The starting design is a 77-residue minibinder with three helices, set against a mostly helical face of its target, GPN-loop GTPase 2.

Target sequence: MPLYGQVIIGPPGCGKTTYCNEMSKYLKEMGRRVAIINIDPANDSLCYEAAIDVSELITVEDVMDYVNLGPNGSLIYCIEYLEKRLDWFLEKLRQFNNYYLLFDCPGQVEIYTHHNSMKNIMSAITNKLDLRLCCVQLIDCHYCSDPGKYISALLMCTSTMYQMELPHVNILSKIDVAIKHKSKLLFNLDYYTDVLSLDHLLNALQNDPLTARYHRLNKAIVSLIEGQNIVSFVPLNVKDKRTIELVRKTIDRANGYIFSPEENQNAEMLNSVMKLDINDLTLDVLEDLPKTDSTEMMQN

Starting binder: MKKKWNKKTDIIEILEILALLYNDDGNFFDELSEEAWEKAADAIEMVLKGDDIDNFREFLKKVKDMIDEIIEEDEDE

A model of the two together, with the target as the first chain:
């Protein structure tokens, strides 16, 4: 019987540890046995109880202190060390042979550009444990507030999808925070989640004095991203179970997880989430704010 | 002594470096001339066509080195 799980990645501040905690709680409420595995050696404070914690083996702080490397170099060192200690990791993982696994992973760009160690670790555990994973990439919704940062997010997602070679779900996280703090979204939320055309984004880059100087580069990059045509996002507010259920559903389709009878019953109770219009998420957040703030944020 | 073009690996490297570039609020754009960025655009178009990109790899190394140096300066603070 195969095992199932998620590999959670994303830039710093995207909410990886919070996602692992809240998704684990949600899945347990649905009747799933869940174990969270911390393999990000840079994590120093977890809001969840880790079933396996790589910090017991090695941390970024230890490497920085004893090897005199910067944070990014130390992260790579830690992951290479974990790869060398794969025997330790596999032995620990075999203790959770009827659990759904959430892997809290390093999300920093450096881990994916310098070495293949993370990919090798994931490949080894999937093959040796018959583990079916979906890669879940969290991107903080504040990236949508700036055309350049949004392009950066699209590039990161595209690159990761090519490198990991797993089923892949991209998430715009913290949508409630981005809206509440008057993040200046140029477009409706569905423009950023659906990624249907980058023409309006390209125009926004050309109207920004900082990026307008490089209009040929901007156009070439947009063509590169559109030529790949593989990125879309699922919106997430961890306080809104409707979005957690949408994320769960998308991931289970990707990794092939099949509900238990208990999970089927619980899912029927949540069936109304299936009718979620993404633009309703913006309106719901604005209704929860003081009146003066909500009227300022209601621009299309 | 040309390296053989590996389209998948080279695309991944291009995407990673460009992602860092666009995330930096314009700091990296000012480090190179407008002519250098025009050459980058030409090279990306060549990659899309499947052409030889040896000169583009050299350019990407320079951009990567600048990004790495800026990151290291922040770590020292």
């Amino acid at each position: 019987m195969p095992l199932y799980g998620q590999v959670i990645i994303g830039p710093p501040g995207c909410g990886k540890t919070t996602y692992c905690n809240e998704m684990s709680k949600y899945l347990k409420e649905m009747g799933r046995r869940v174990a969270i595995i911390n393999i990000d050696p840079a994590n120093d404070s977890l809001c969840y109880e880790a079933a396996i914690d790589v910090s017991e083996l090695i941390t970024v702080e230890d490497v920085m202190d004893y090897v005199n490397l910067g944070p990014n170099g130390s992260l790579i060192y830690c992951i290479e060390y974990l790869e060398k200690r794969l025997d330790w990791f596999l032995e620990k993982l075999r203790q959770f042979n009827n659990y759904y696994l959430l892997f809290d992973c390093p999300g920093q760009v450096e881990i994916y550009t310098h070495h293949n160690s993370m990919k090798n670790i994931m490949s080894a555990i999937t093959n040796k444990l018959d583990l079916r994973l979906c890669c879940v990439q969290l991107i903080d919704c504040h990236y949508c507030s700036d055309p350049g940062k949004y392009i950066s997010a699209l590039l990161m997602c595209t690159s990761t999808m090519y490198q990991m070679e797993l089923p892949h779900v991209n998430i715009l996280s913290k949508i409630d925070v981005a809206i509440k703090h008057k993040s200046k979204l140029l477009f409706n939320l569905d423009y950023y989640t659906d990624v249907l055309s980058l023409d309006h984004l390209l125009n926004a880059l050309q109207n920004d004095p900082l990026t307008a100087r490089y209009h040929r580069l901007n156009k070439a990059i947009v063509s590169l991203i559109e030529g790949q045509n593989i990125v879309s996002f699922v919106p997430l507010n961890v306080k809104d179970k409707r979005t957690i259920e949408l994320v769960r559903k998308t991931i289970d389709r990707a990794n092939g997880y099949i509900f238990s009878p208990e999970e089927n019953q619980n899912a029927e109770m949540l069936n109304s989430v299936m009718k979620l219009d993404i633009n309703d998420l913006t309106l719901d957040v604005l209704e929860d704010l003081p009146k003066t703030d909500s009227t300022e944020m209601m621009q299309n | 002594m040309k390296k053989k073009w590996n389209k998948k690996t080279d695309i991944i490297e291009i995407l990673e470096i460009l992602a860092l570039l666009y995330n930096d609020d314009g700091n990296f754009f000012d480090e190179l001339s407008e002519e250098a960025w025009e050459k980058a655009a030409d090279a990306i178009e060549m990659v899309l066509k499947g052409d030889d990109i040896d000169n583009f790899r050299e350019f990407l190394k320079k951009v990567k080195d600048m990004i790495d140096e800026i990151i290291e300066e922040d770590e020292d603070e």

The binder's first helix lays I12, L15 and L18 against a surface that includes target Y162, L224 and I221. The following loop contributes Y22 and F29, the second helix brings acidic side chains to target R216, and the third reaches target P71. Every structure and every change in binding here is computed, not measured.

Problem: Should I expect I to T at position 44 to leave binding intact, or change it?

Solution: Expect a large change for the better. On the second helix, I44 rests against target A220 and L224, while the smaller, more polar threonine keeps only A220. Binder L18 gains target L217, but the contacts don't explain so large a benefit. This becomes the running best.

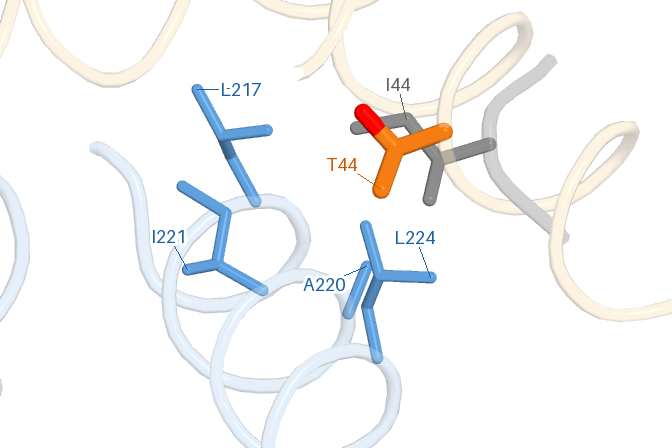
I to T at position 44, with the old side chain gray, the new one orange, and target L217, A220, I221 and L224 blue. Each close-up shows one of several predicted models, with close polar atoms joined by dashes; some don't hold up in repeat predictions, and the text doesn't count them.

Problem: Would D to P at position 24 be considered an affinity-maturing substitution?

Solution: No, it erodes predicted affinity. The loop aspartate has no lasting contact. Proline touches target K149, but binder D25 loses its salt bridge to that lysine, perhaps because proline constrains the loop. D24 stays.

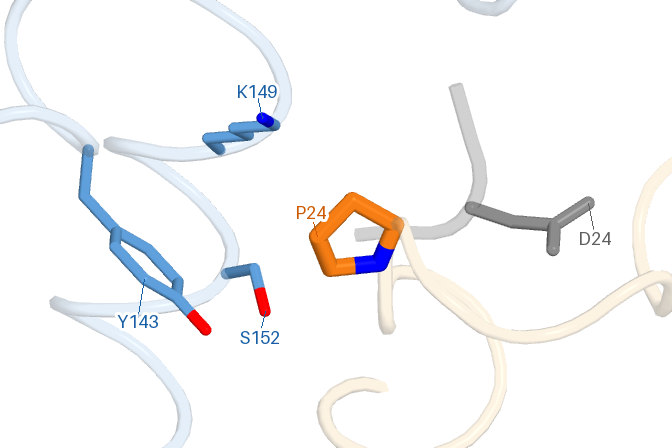
D to P at position 24, near target Y143, K149 and S152.

Problem: How does Y to E at position 22 change binding?

Solution: It sharply erodes predicted binding. The loop tyrosine nestles among target G148, I151, S152, L217 and I221 and hydrogen-bonds to target N218. With glutamate, the binder cannot be placed reliably. A charge probably suits this largely nonpolar site poorly, and Y22 stays.

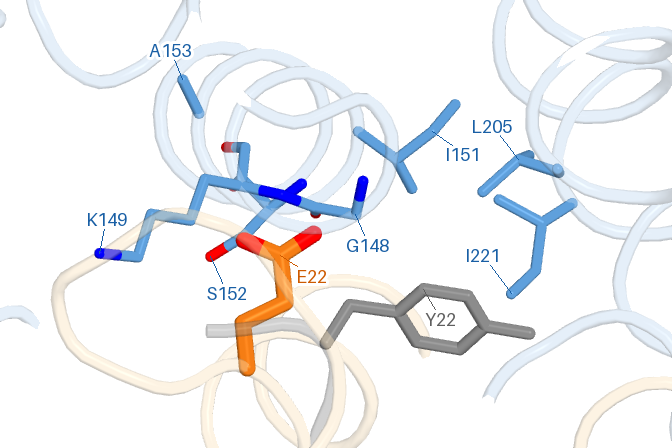
Y to E at position 22, overlaid on the earlier pose beside target G148, I151, S152 and I221.

Problem: How does F to M at position 29 change affinity?

Solution: It is predicted to lower it greatly. In the loop, F29 lies against target L210, T211 and Y214, with a backbone hydrogen bond to the last. Methionine makes no stable contact, suggesting that a flexible chain substitutes poorly for the ring. It is dropped.

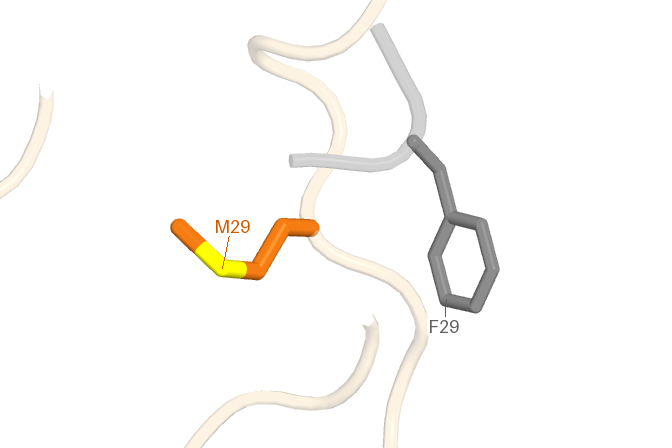
F to M at position 29, with the old binder overlaid on the new pose.

Problem: Should I expect F to E at position 29 to preserve binding, or alter it?

Solution: Expect it to become far worse. No dependable pose emerges, so there are no new contacts to read. Putting a charge where a ring meets target L210 and Y214 is plausibly costly. F29 stays.

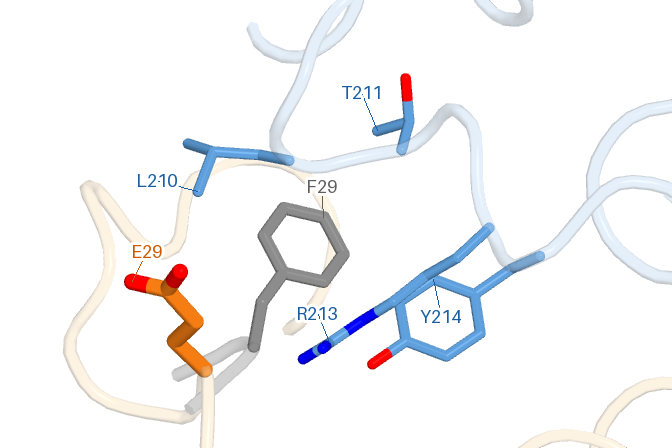
F to E at position 29, with target L210, T211, R213 and Y214.

Problem: Would D to L at position 30 count as affinity maturation?

Solution: No, modelled affinity falls. This loop residue trades a salt bridge with target R213 for packing against target L210. The binder shifts, and its A19 loses target S152 and L155. The new nonpolar contacts apparently don't compensate, so D30 remains.

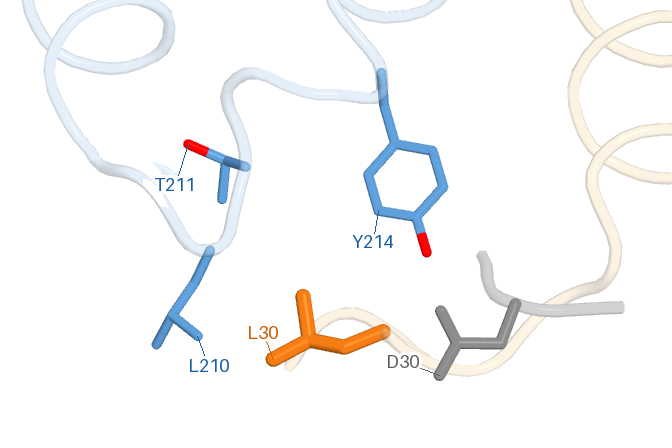
D to L at position 30, with the old binder overlaid on the new pose near target L210, T211 and Y214.

Problem: Briefly, how do A to T at position 19, D to E at position 42 and K to Q at position 64 together change binding?

Solution: They boost predicted binding. On the first helix, residue 19 exchanges target S152 and L155 for V109 and M156. On the second, E42 only grazes target R216, where aspartate forms a salt bridge. On the third, Q64 packs against and hydrogen-bonds to target H114, which lysine hardly reaches. No substitution can be credited alone, and all three enter the running best.

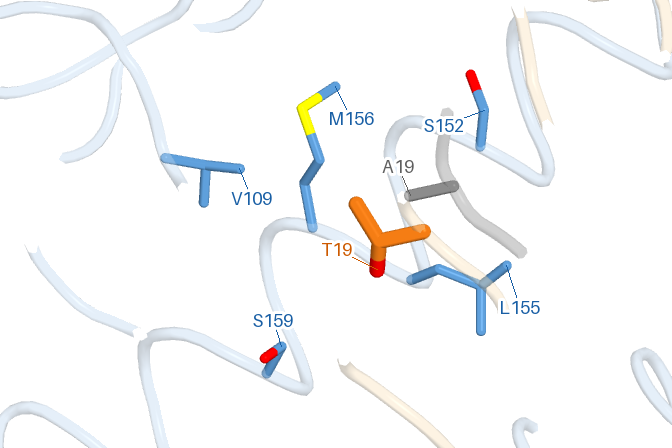
A to T at position 19, among target V109, S152, L155, M156 and S159.

Problem: How does W to I at position 37 affect affinity?

Solution: It is predicted to raise it. Both side chains reach from the second helix to target Y214 and L217. With isoleucine, target R213 gains a backbone hydrogen bond from binder L32 and a salt bridge from binder E34. The smaller side chain may let these neighbours settle closer. I37 is carried forward.

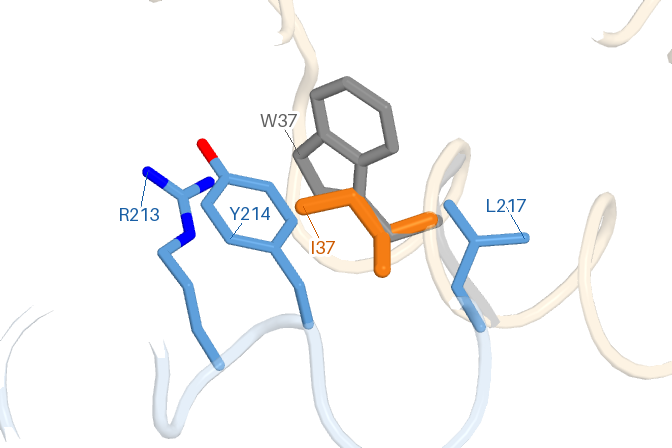
W to I at position 37, beside target R213, Y214 and L217.

Problem: Should I expect I to L at position 11, E to S at position 16 and G to L at position 26 to leave binding intact, or change it?

Solution: Expect a change for the worse. On the first helix, L11 keeps target Y162 and adds L224 and Q228. The shorter S16 still hydrogen-bonds to target Q163 but loses T113 and H114. In the loop, glycine skims the target, while L26 finds no regular partner. The cause cannot be isolated, and all three are dropped.

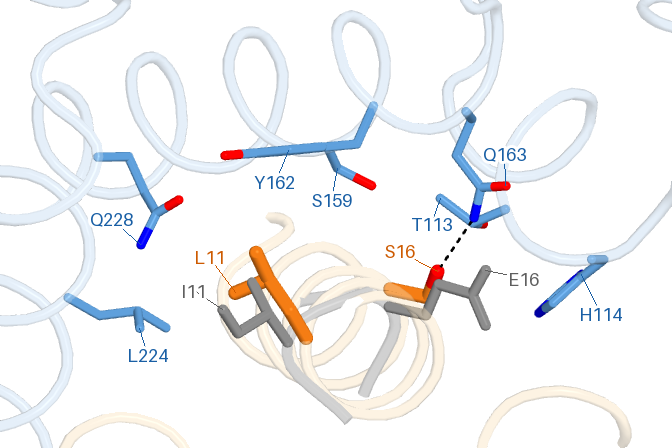
E to S at position 16 and I to L at position 11, with target T113, H114, Y162, Q163, L224 and Q228.

Problem: Would A to L at position 40 mature affinity?

Solution: No, computed affinity declines. Either side chain on the second helix merely brushes target L217. Binder T19 and Y22 gain contacts, but binder F28 loses target Y214 and L217, and binder L15 loses target L224. The added bulk may disturb nearby packing. A40 stays.

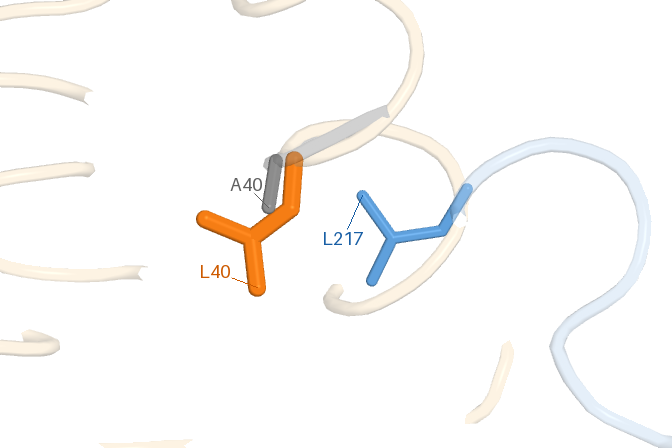
A to L at position 40, next to target L217.

Problem: In short, what does E to Q at position 45 do to binding?

Solution: It leaves predicted binding about as is. The neutral amide gives up a salt bridge with target R216 and only grazes target A220. Binder E38 and E42, also on the second helix, may be enough for that arginine. The running best keeps E45.

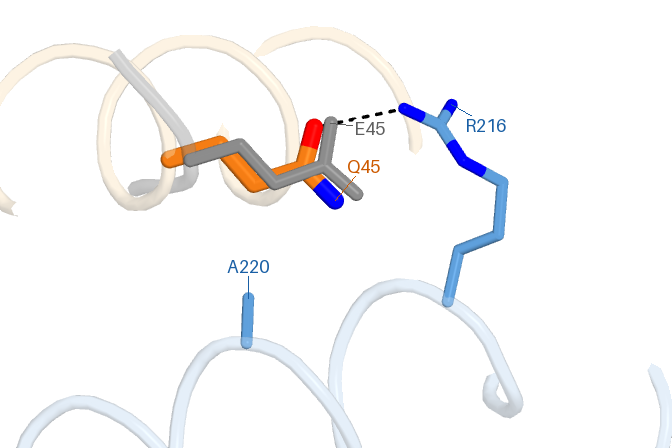
E to Q at position 45, with target R216 and A220.

Problem: How does E to I at position 75 change affinity?

Solution: It is predicted to leave it roughly unchanged. On the third helix, E75 meets target G70, P71 and N72, hydrogen-bonding to the backbone of the last. Isoleucine leans on target N68 instead, suggesting a tolerant position. It is not adopted.

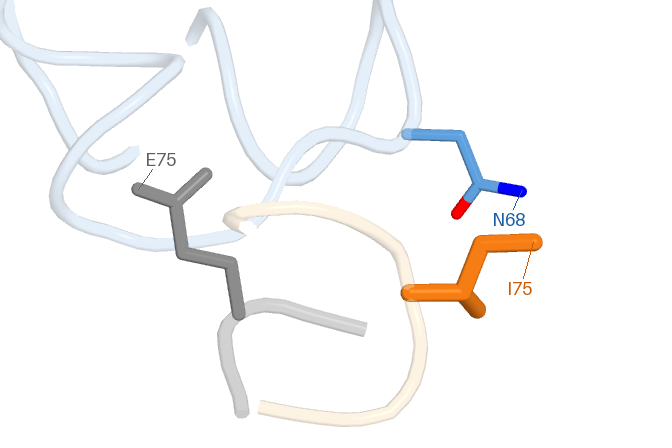
E to I at position 75, with the old binder overlaid on the new pose near target N68.

Problem: Should I expect L to F at position 32 to leave binding alone, or change it?

Solution: Expect a large change for the worse. The loop's backbone hydrogen bond to target R213 dwindles to a glancing contact, and binder F28 loses target I221. The bulkier ring may distort the loop. L32 stays.

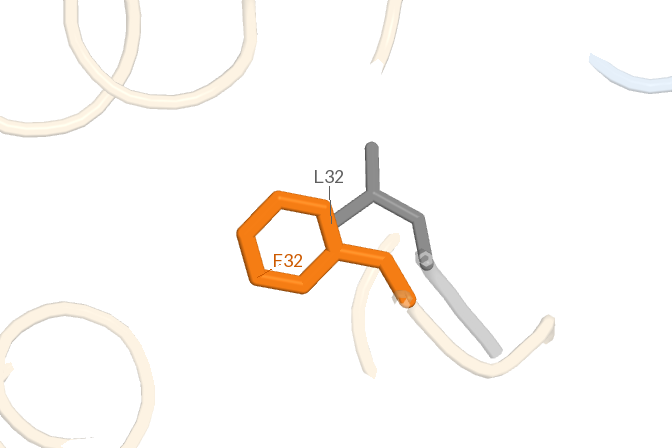
L to F at position 32 of the binder.

Problem: Would F to L at position 29, E to D at position 34 and L to I at position 48 be an affinity-maturing set?

Solution: No, predicted affinity stays about flat. F29 by now only brushes target Y214, and leucine packs against it. On the second helix, D34 keeps the salt bridge to target R213, while I48 adds target A220 to S223 and L224. Binder T19 gains contacts as binder F28 loses them, so effects may cancel. The running best stands.

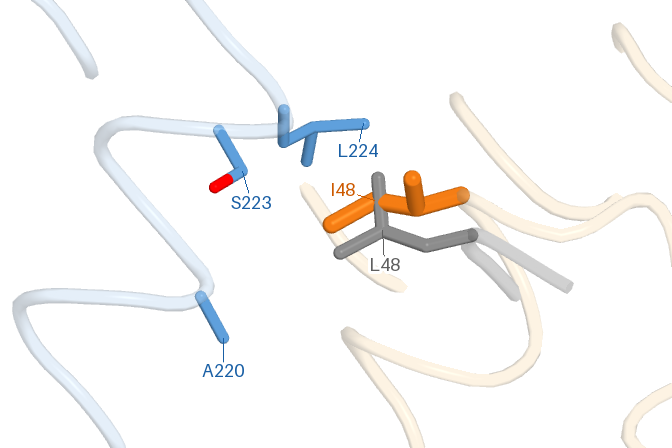
L to I at position 48, against target A220, S223 and L224.

Problem: Put briefly, how does L to M at position 21 change binding?

Solution: It leaves modelled binding much the same, although binder T19 loses target L155. Both side chains on the first helix scarcely reach target L217, which may be why the swap matters little. L21 stays.

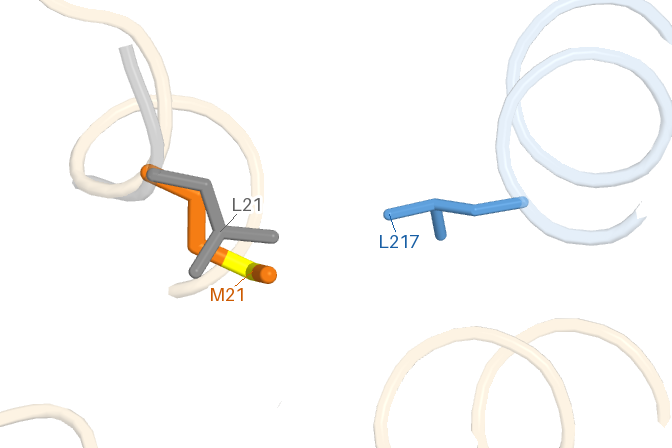
L to M at position 21, near target L217.

The best design overall comes from the trial at position 37 and carries T19, I37, E42, T44 and Q64. It is predicted to bind far better than the start, with a confidently modelled interface.

Final binder: MKKKWNKKTDIIEILEILTLLYNDDGNFFDELSEEAIEKAAEATEMVLKGDDIDNFREFLKKVQDMIDEIIEEDEDE

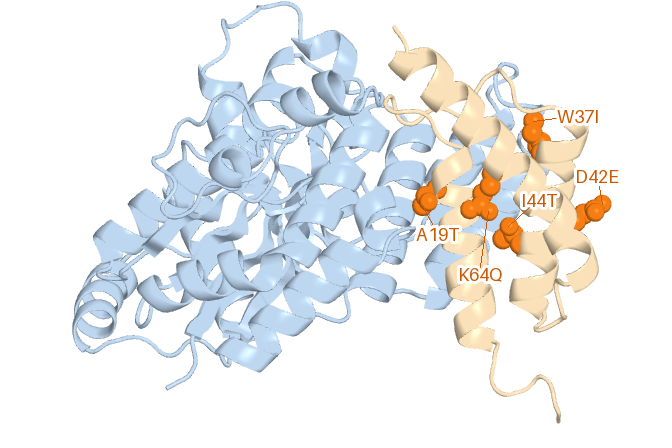
The final complex, with the target pale blue, the binder pale orange and the substituted side chains as orange spheres.

Against this target, the predictions favor a nonpolar core with charged partners alongside. Binder I11, I12, L15 and L18 cover target Y162, L224, L155 and I221, while the rings of binder Y22 and F28 extend that patch toward target S152 and Y214. Acidic side chains at binder positions 34, 38, 42 and 45 meet target R213 and R216, though the charge at 45 appears dispensable. Smaller residues are favored at two places on the second helix: threonine over isoleucine at 44, and isoleucine over tryptophan at 37. Binder T19, E42 and Q64 are supported only as a group.

The binder's loop needs the most care. The predictions favor keeping tyrosine at 22 and aspartate at 24 and 30. At 29 they favor phenylalanine, with leucine tolerated in a later combination. They argue against glutamate at 22 or 29, methionine at 29, proline at 24, leucine at 30, and added bulk at 32 or, on the second helix, at 40.